The target is a calcineurin-like phosphoesterase domain-containing protein from the DPANN group, or possibly one domain of it.

Target sequence: MKIFITSDTHFSHGNIIGYTGRPFKTAEEMDNEIIKRWDKKVGKDDLVIHLGDFGLGSKEEIIGIKNQLNGTIILLKGNHDHKSTREAGFILIKGALEIGKIIFSHSPLLKEDIPKGFINVHGHIHEKESFNGINVSVEKTGYAPISLEELSEIIKEKAK

Starting binder sequence: MKFTKEEFLEYVKKFEESGGDMKIFEKIIEKLSKYEGKLLRMKPEDPKNANKLLNVLYKLFYEQ

Predicted structure:
Amino acid sequence: MKIFITSDTHFSHGNIIGYTGRPFKTAEEMDNEIIKRWDKKVGKDDLVIHLGDFGLGSKEEIIGIKNQLNGTIILLKGNHDHKSTREAGFILIKGALEIGKIIFSHSPLLKEDIPKGFINVHGHIHEKESFNGINVSVEKTGYAPISLEELSEIIKEKAK
Amino acid sequence: MKFTKEEFLEYVKKFEESGGDMKIFEKIIEKLSKYEGKLLRMKPEDPKNANKLLNVLYKLFYEQ
Repeated sequence: MKIFITSDTHFSHGNIIGYTGRPFKTAEEMDNEIIKRWDKKVGKDDLVIHLGDFGLGSKEEIIGIKNQLNGTIILLKGNHDHKSTREAGFILIKGALEIGKIIFSHSPLLKEDIPKGFINVHGHIHEKESFNGINVSVEKTGYAPISLEELSEIIKEKAK
Repeated sequence: MKFTKEEFLEYVKKFEESGGDMKIFEKIIEKLSKYEGKLLRMKPEDPKNANKLLNVLYKLFYEQ
């Protein structure tokens, strides 16, 4: 079982393409390409920690996309994860998830809220640079999940 | 003091028999955190999500 991290996929959210400069023409093209890149890296028995804002759409649309994605998905509830997403069968966590010295959150934490020796891994800010943590929004990760090993290398390089 | 697979499953059974008492879930996370020597903190949305998460934690820590 491998562990992957992703955030802010915004499946079926056509307006996100323009808002964040995603290199896709339509929501359908975007969804298909993100699913393809996800399934290329994530196996059926793997775990994905999704830091929030999975997608927009009806419950049936969200379930349809979830069924095309490999792995078991733990979802940190984001600002746009409404009832349709919450009822789609994800493993739902509210607030932050802490593993070792990593604090996973939907939104970036303020510097004063990050304990000494910890690092914040988050989404929410899409294409923008994180000042206090590591932004793993799909715009920063090539529209694919990153492995925990890849994340560890990013953390190591940031600590220099 | 190791948190064995058998002990983990006994706590999961207690959690299920209690109708999802979150104090039991928190005890399981506390014991896993102590055994692994790593901080673990998570807040499942509700007892159903807590139970799903316990199944993932079982596979992660005891099926290796």

Every structure and effect below is a computed prediction, and none has been confirmed by experiment.

## Trial 1

Are K43R and P44D together tolerated without loss of predicted affinity? No, it falls sharply from that of the starting design, our first reference.

The binder's Lys43, in its strand, forms a backbone hydrogen bond with target Lys94, while the loop residue Pro44 grazes target Leu92, Ile93 and Lys94. The variant cannot be placed reliably. Losing proline's rigidity may loosen this junction, but either mutation could be responsible.

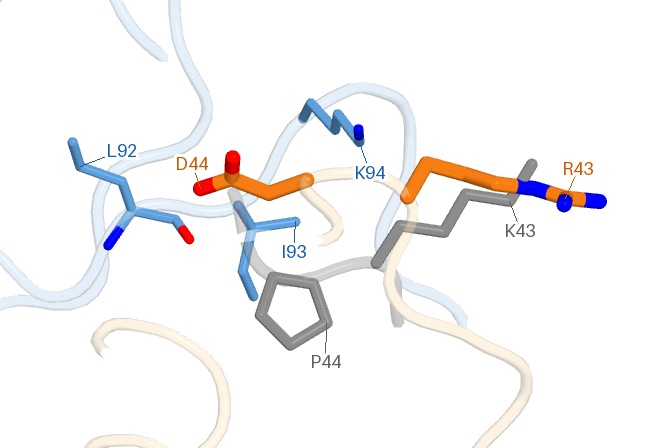
K43R and P44D laid onto the reference pose near target Leu92, Ile93 and Lys94, with old side chains gray, new ones orange and target residues blue. Only one of the repeated predictions is pictured each time, with dashes for its possible hydrogen bonds; some don't hold up in repeat predictions, and the text doesn't count them.

## Trial 2

How would you describe the predicted impact of Y35H on binding? Positive, most likely, and this variant becomes the reference.

Position 35 lies in the binder's second helix, where neither tyrosine nor histidine makes lasting contact with the target. Binder Lys43 now rests against target Lys94, but the contacts offer no direct explanation for the gain.

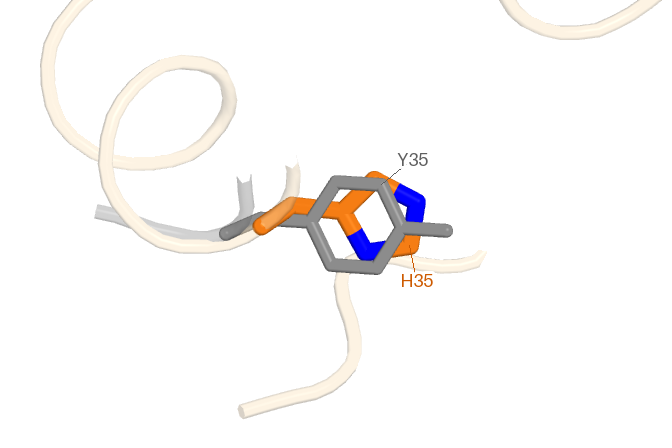
Y35H, with no target residue close enough to be drawn.

## Trial 3

Would you classify predicted binding after L53R as increased, decreased or unchanged? Greatly decreased.

Leu53, in the binder's third helix, lies against target Ile91. With arginine, no dependable binding mode emerges, probably because a charged group is poorly accommodated on this hydrophobic surface.

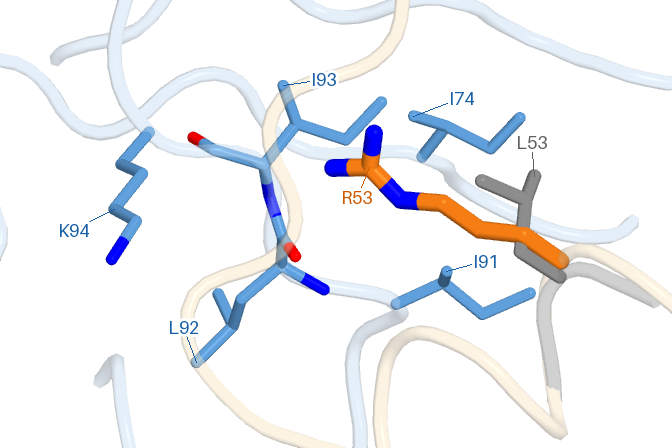
L53R laid onto the reference pose beside target Ile74, Ile91, Leu92, Ile93 and Lys94.

## Trial 4

Is modelled binding preserved, improved or reduced following P44L and E45D? Reduced.

In the binder's loop, Leu44 touches the target as lightly as proline does. Asp45 keeps glutamate's backbone hydrogen bond to target Leu92 and adds a salt bridge with target Lys94, while binder Met42 gains contact with target Ile93.

However, binder Leu39 and Leu40 lose target Phe118 and Ile99, respectively, and binder Asn49 shifts its hydrogen bond from the backbone of target Leu92 to that of Phe90. This rearrangement seems to cost more than the salt bridge repays.

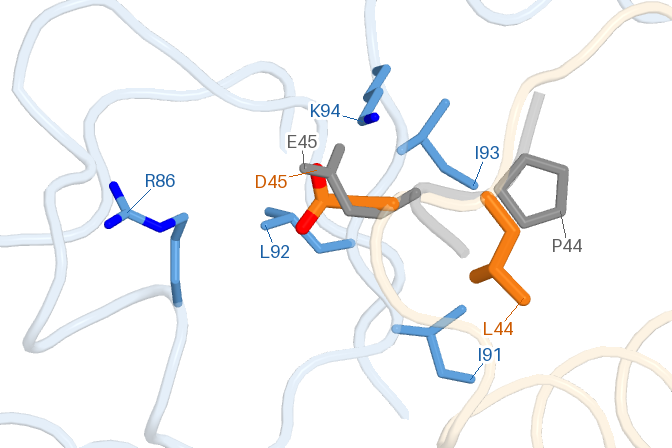
P44L and E45D near target Arg86, Ile91, Leu92, Ile93 and Lys94.

## Trial 5

Can I order L53G with L60R and expect to keep binding? No, predicted binding drops steeply.

Both leucines belong to the binder's third helix, with Leu53 covering target Ile91 and Leu60 covering target Met1 and Ile3. The variant's placement is uncertain. Removing one hydrophobic side chain and replacing another with a charge plausibly unseats the helix.

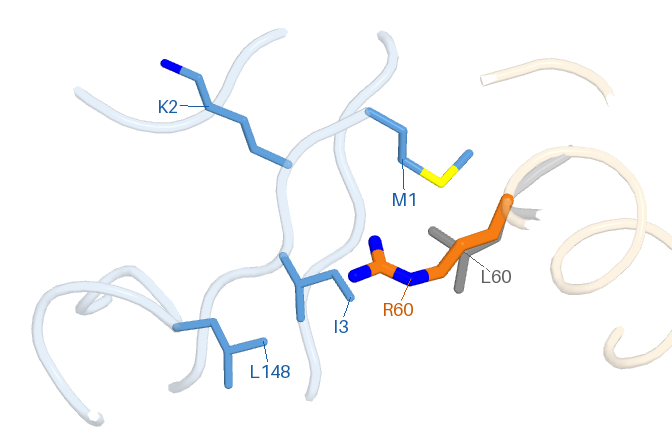
L60R laid onto the reference pose near target Met1, Lys2, Ile3 and Leu148.

## Trial 6

Is M42F tolerated without loss of predicted affinity? No, the loss is large.

In the binder's strand, Phe42 contacts target Leu97 just as methionine does. Binder Pro44 gains contact with target Ile93, but binder Lys43 and Leu53 lose their packing against target Lys94 and Ile91, respectively. The rigid ring may displace neighbours that a flexible methionine leaves undisturbed.

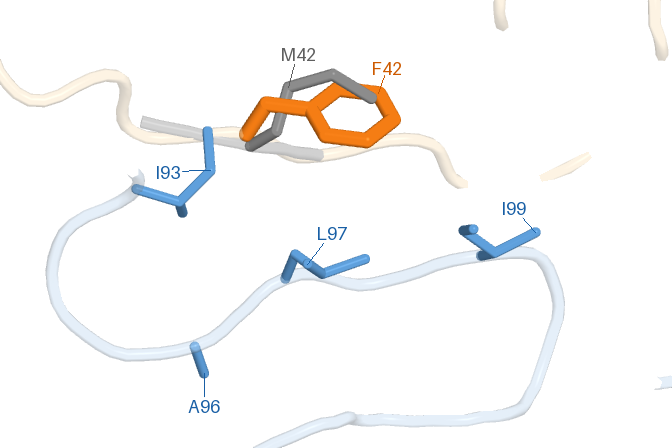
M42F among target Ile93, Ala96, Leu97 and Ile99.

## Trial 7

What impact are L39N and K52M predicted to have on binding? Most likely a positive one, and both carry forward into the reference.

The binder's loop residue Leu39 touches target Glu98, Gly100 and Phe118. Asparagine gives up Phe118 but keeps the backbone pairing with Gly100, adding hydrogen bonds to Glu98 and the Gly100 backbone. In the binder's third helix, Met52 meets target Ile91 as lysine does, without the charge. Both substitutions look chemically well matched, though their contributions cannot be separated.

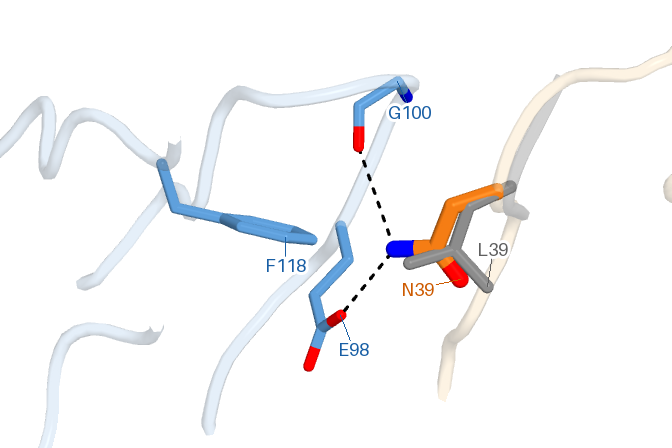
L39N beside target Glu98, Gly100 and Phe118.

## Trial 8

Does R41Y leave predicted binding increased, decreased or unchanged? Decreased.

Arg41, in the binder's strand, engages target Glu98 through a backbone hydrogen bond, packing and a salt bridge. Tyrosine retains the first two, so the missing charge pair is the likely cause.

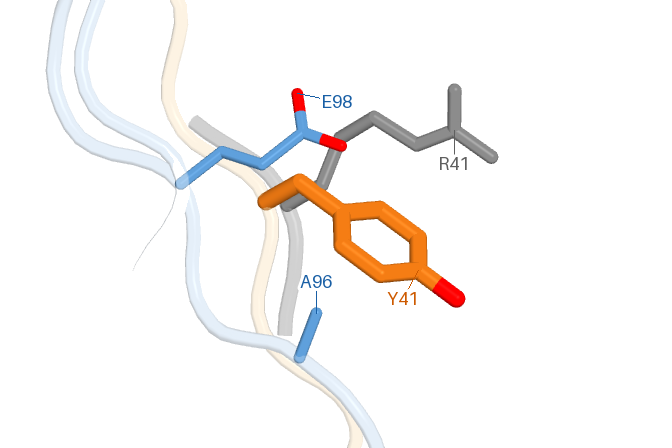
R41Y near target Ala96 and Glu98.

## Trial 9

Should we expect binding to be preserved, improved or reduced following L40K and N49K? Heavily reduced, the prediction suggests.

The binder's strand residue Leu40 rests on target Ile99. Asn49, in its third helix, touches target Leu92 and hydrogen bonds to its backbone. With two lysines, the complex has no well-defined arrangement. Either could be unwelcome, since each brings a long, charged side chain against a nonpolar residue.

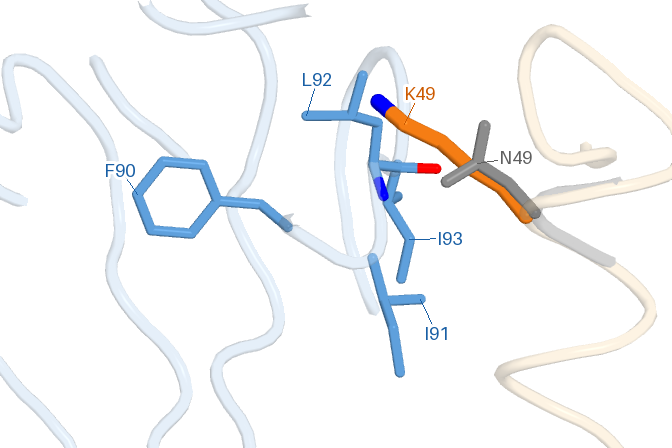
N49K laid onto the reference pose near target Phe90, Ile91, Leu92 and Ile93.

## Trial 10

Can I order L53M without expecting to lose binding? Yes, predicted binding holds about steady, and the reference keeps Leu53.

Methionine extends this helix position's reach from target Ile91 to Ile74 and Ile93 as well. Binder Pro44 also gains contact with target Ile93, while binder Asn39 loses its extra hydrogen bond to the target's Gly100 backbone. A flexible hydrophobic replacement appears to fit, but more contacts bring no clear benefit.

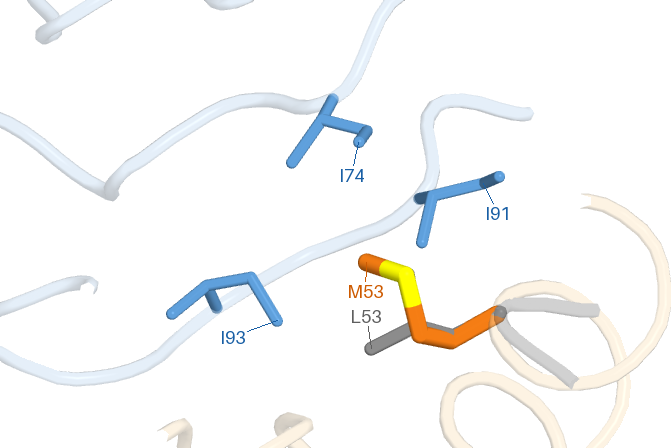
L53M among target Ile74, Ile91 and Ile93.

## Trial 11

Is L53G alone tolerated without loss of predicted affinity? No, it drops substantially.

Glycine removes the binder side chain that covers target Ile91, and no convincing complex remains. It probably leaves a hydrophobic gap and may also destabilize the helix. Since L53G suffices for a large predicted loss, trial 5 says little about L60R.

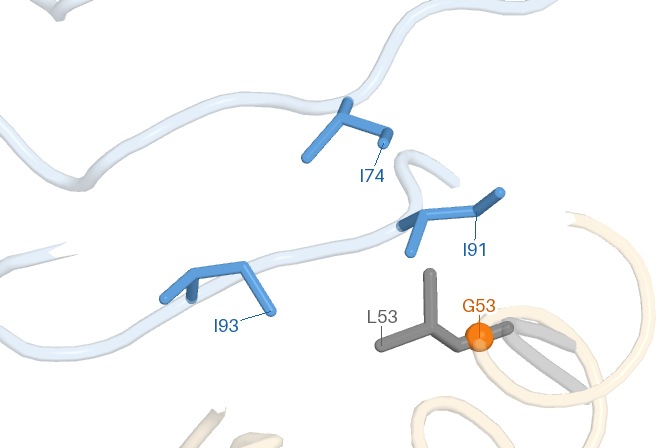
L53G beside target Ile74, Ile91 and Ile93.

## Trial 12

How would you describe the modelled impact of K43V and N49M? Strongly negative, most likely.

In the reference, binder Lys43 and Asn49 hydrogen bond to the backbones of target Lys94 and Leu92, respectively. The variant's position is unresolved. Valine could in principle keep the backbone pairing, whereas methionine cannot replace asparagine's polar side chain, but neither mutation is isolated.

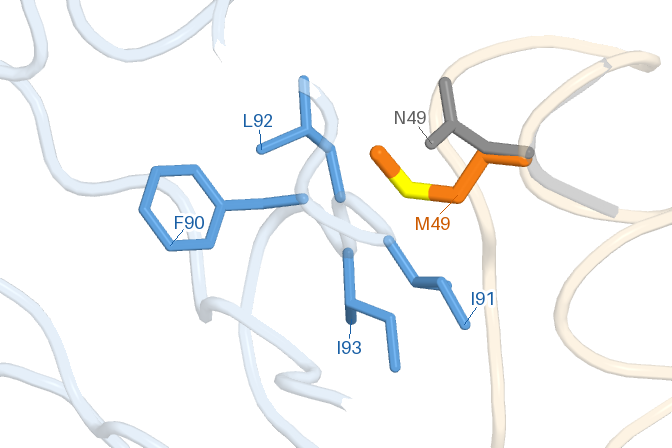
N49M laid onto the reference pose near target Phe90, Ile91, Leu92 and Ile93.

## Trial 13

With N39P and K43P, is computed binding increased, decreased or unchanged? Decreased by a wide margin.

Binder Asn39 and Lys43 flank the strand's pairing with the target, making backbone hydrogen bonds to target Gly100 and Lys94. The double mutant has no trustworthy placement. Proline lacks an amide hydrogen and restricts backbone shape, so it could disrupt either end.

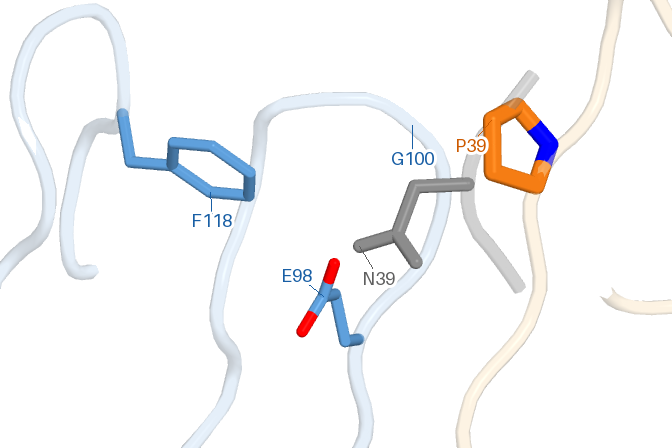
N39P near target Glu98, Gly100 and Phe118.

## Trial 14

Is predicted binding preserved, improved or reduced following K38M and L53Y? Severely reduced.

The binder's loop residue Lys38 touches target Gly100, and its Leu53 sits against target Ile91. How the variant would dock is unclear. Given the sensitivity of position 53, tyrosine's bulky ring and hydroxyl are the likelier problem, though K38M may contribute.

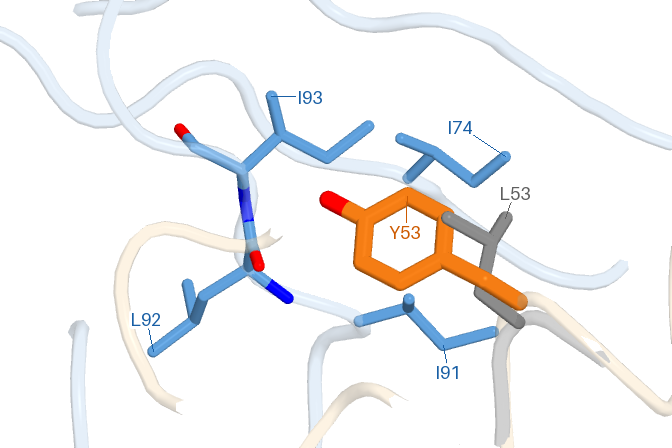
L53Y laid onto the reference pose near target Ile74, Ile91, Leu92 and Ile93.

## Trial 15

Can I order N39M with R41Y and expect binding to hold? No, a large drop is predicted.

Both binder positions keep their backbone pairing, but Tyr41 lacks the salt bridge to target Glu98, and Met39 lacks asparagine's extra hydrogen bonds to target Glu98 and Gly100. The pair fares worse than R41Y alone, suggesting that the polar side chain at 39 matters too.

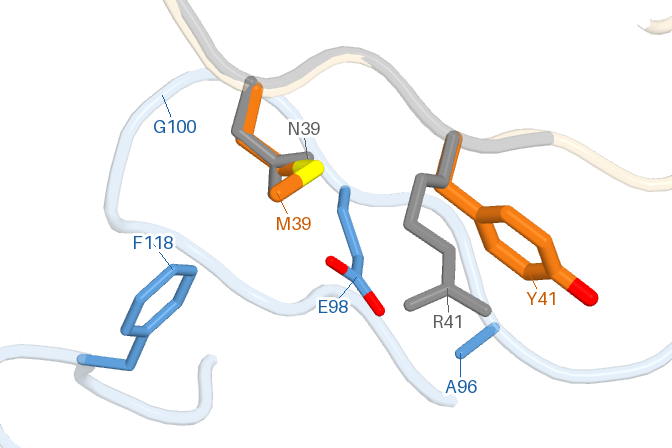
N39M and R41Y near target Ala96, Glu98, Gly100 and Phe118.

## Trial 16

Are R41M and E45R tolerated without loss of modelled affinity? No, much of it is lost.

The reference has salt bridges from binder Arg41 to target Glu98 and from binder Glu45 to target Lys77. The variant yields no reliable complex. Methionine removes one charge pair and arginine puts like charges together at the other, so both may contribute.

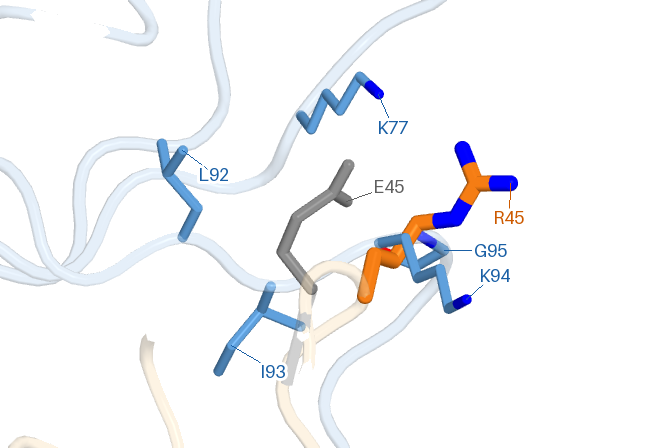
E45R laid onto the reference pose near target Lys77, Leu92, Ile93, Lys94 and Gly95.

## Trial 17

What is the expected impact of M42R and L53Y on binding? Very negative, most likely.

Binder Met42 and Leu53 cover target Leu97 and Ile91, respectively, and replacing both leaves the binding mode undetermined. A charge at 42 and a bulky ring at 53 could each spoil the hydrophobic fit, but neither is tested alone.

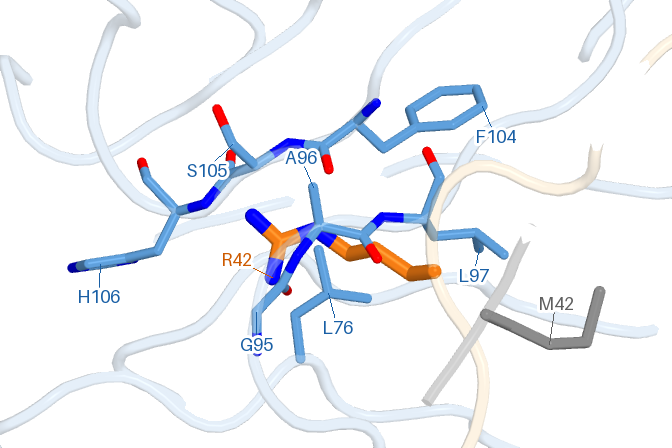
M42R laid onto the reference pose near target Leu76, Gly95, Ala96, Leu97, Phe104, Ser105 and His106.

## Trial 18

Would you classify predicted binding after K38I and N49S as increased, decreased or unchanged? Increased, and both mutations enter the reference.

Binder Ile38 only brushes target Gly100, with less contact than lysine makes. Binder Ser49 retains asparagine's contact and hydrogen bond with target Leu92 and also meets target Ile91. A smaller polar side chain may let the helix sit more snugly, although K38I could share the credit.

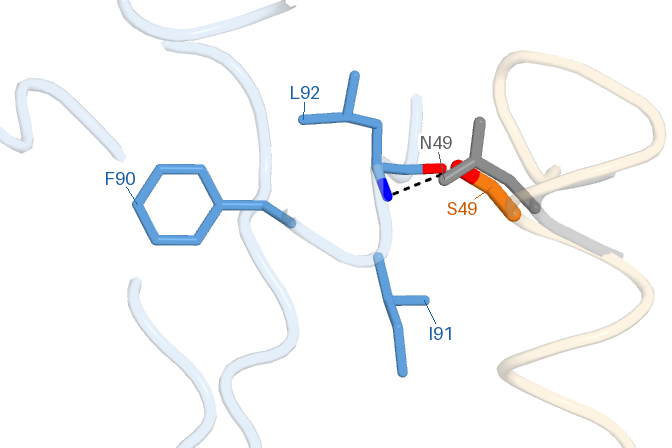
N49S beside target Phe90, Ile91 and Leu92.

## What the target wants

The best design carries Y35H, K38I, L39N, N49S and K52M. It has a confidently modelled interface and is predicted to bind far better than the start.

Final binder sequence: MKFTKEEFLEYVKKFEESGGDMKIFEKIIEKLSKHEGINLRMKPEDPKSANMLLNVLYKLFYEQ

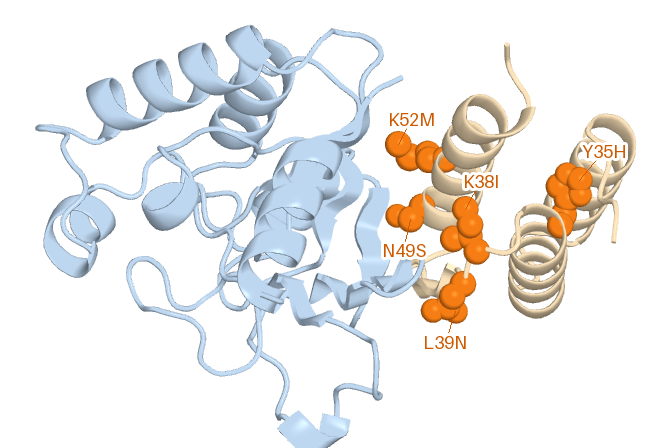
The final complex, with the target pale blue, the binder pale orange and side chains that differ from the start as orange spheres.

The predictions favor a binder whose residues 39, 41, 43 and 45 pair with the backbone of target Gly100, Glu98, Lys94 and Leu92. Polar side chains reinforce this pairing, with binder Asn39 and Arg41 engaging target Glu98 and binder Glu45 facing target Lys77. At binder position 49, a small hydrogen-bonding residue appears to suit the target's Leu92 backbone.

They also favor aliphatic packing, with binder Leu40 and Met42 against target Ile99 and Leu97, and binder Met52 and Leu53 against target Ile91. Methionine serves about equally well at 53. Further along the helix, binder Val56 meets target Leu47, and binder Lys59 and Leu60 meet target Met1, though their importance is not isolated.

The clearest things to avoid in the binder are arginine or glycine at 53, phenylalanine at 42 and loss of the positive charge at 41. Paired mutations also caution against prolines at 39 and 43, long side chains at 49, tyrosine at 53, charge reversal at 45 and new charges at 40 or 42.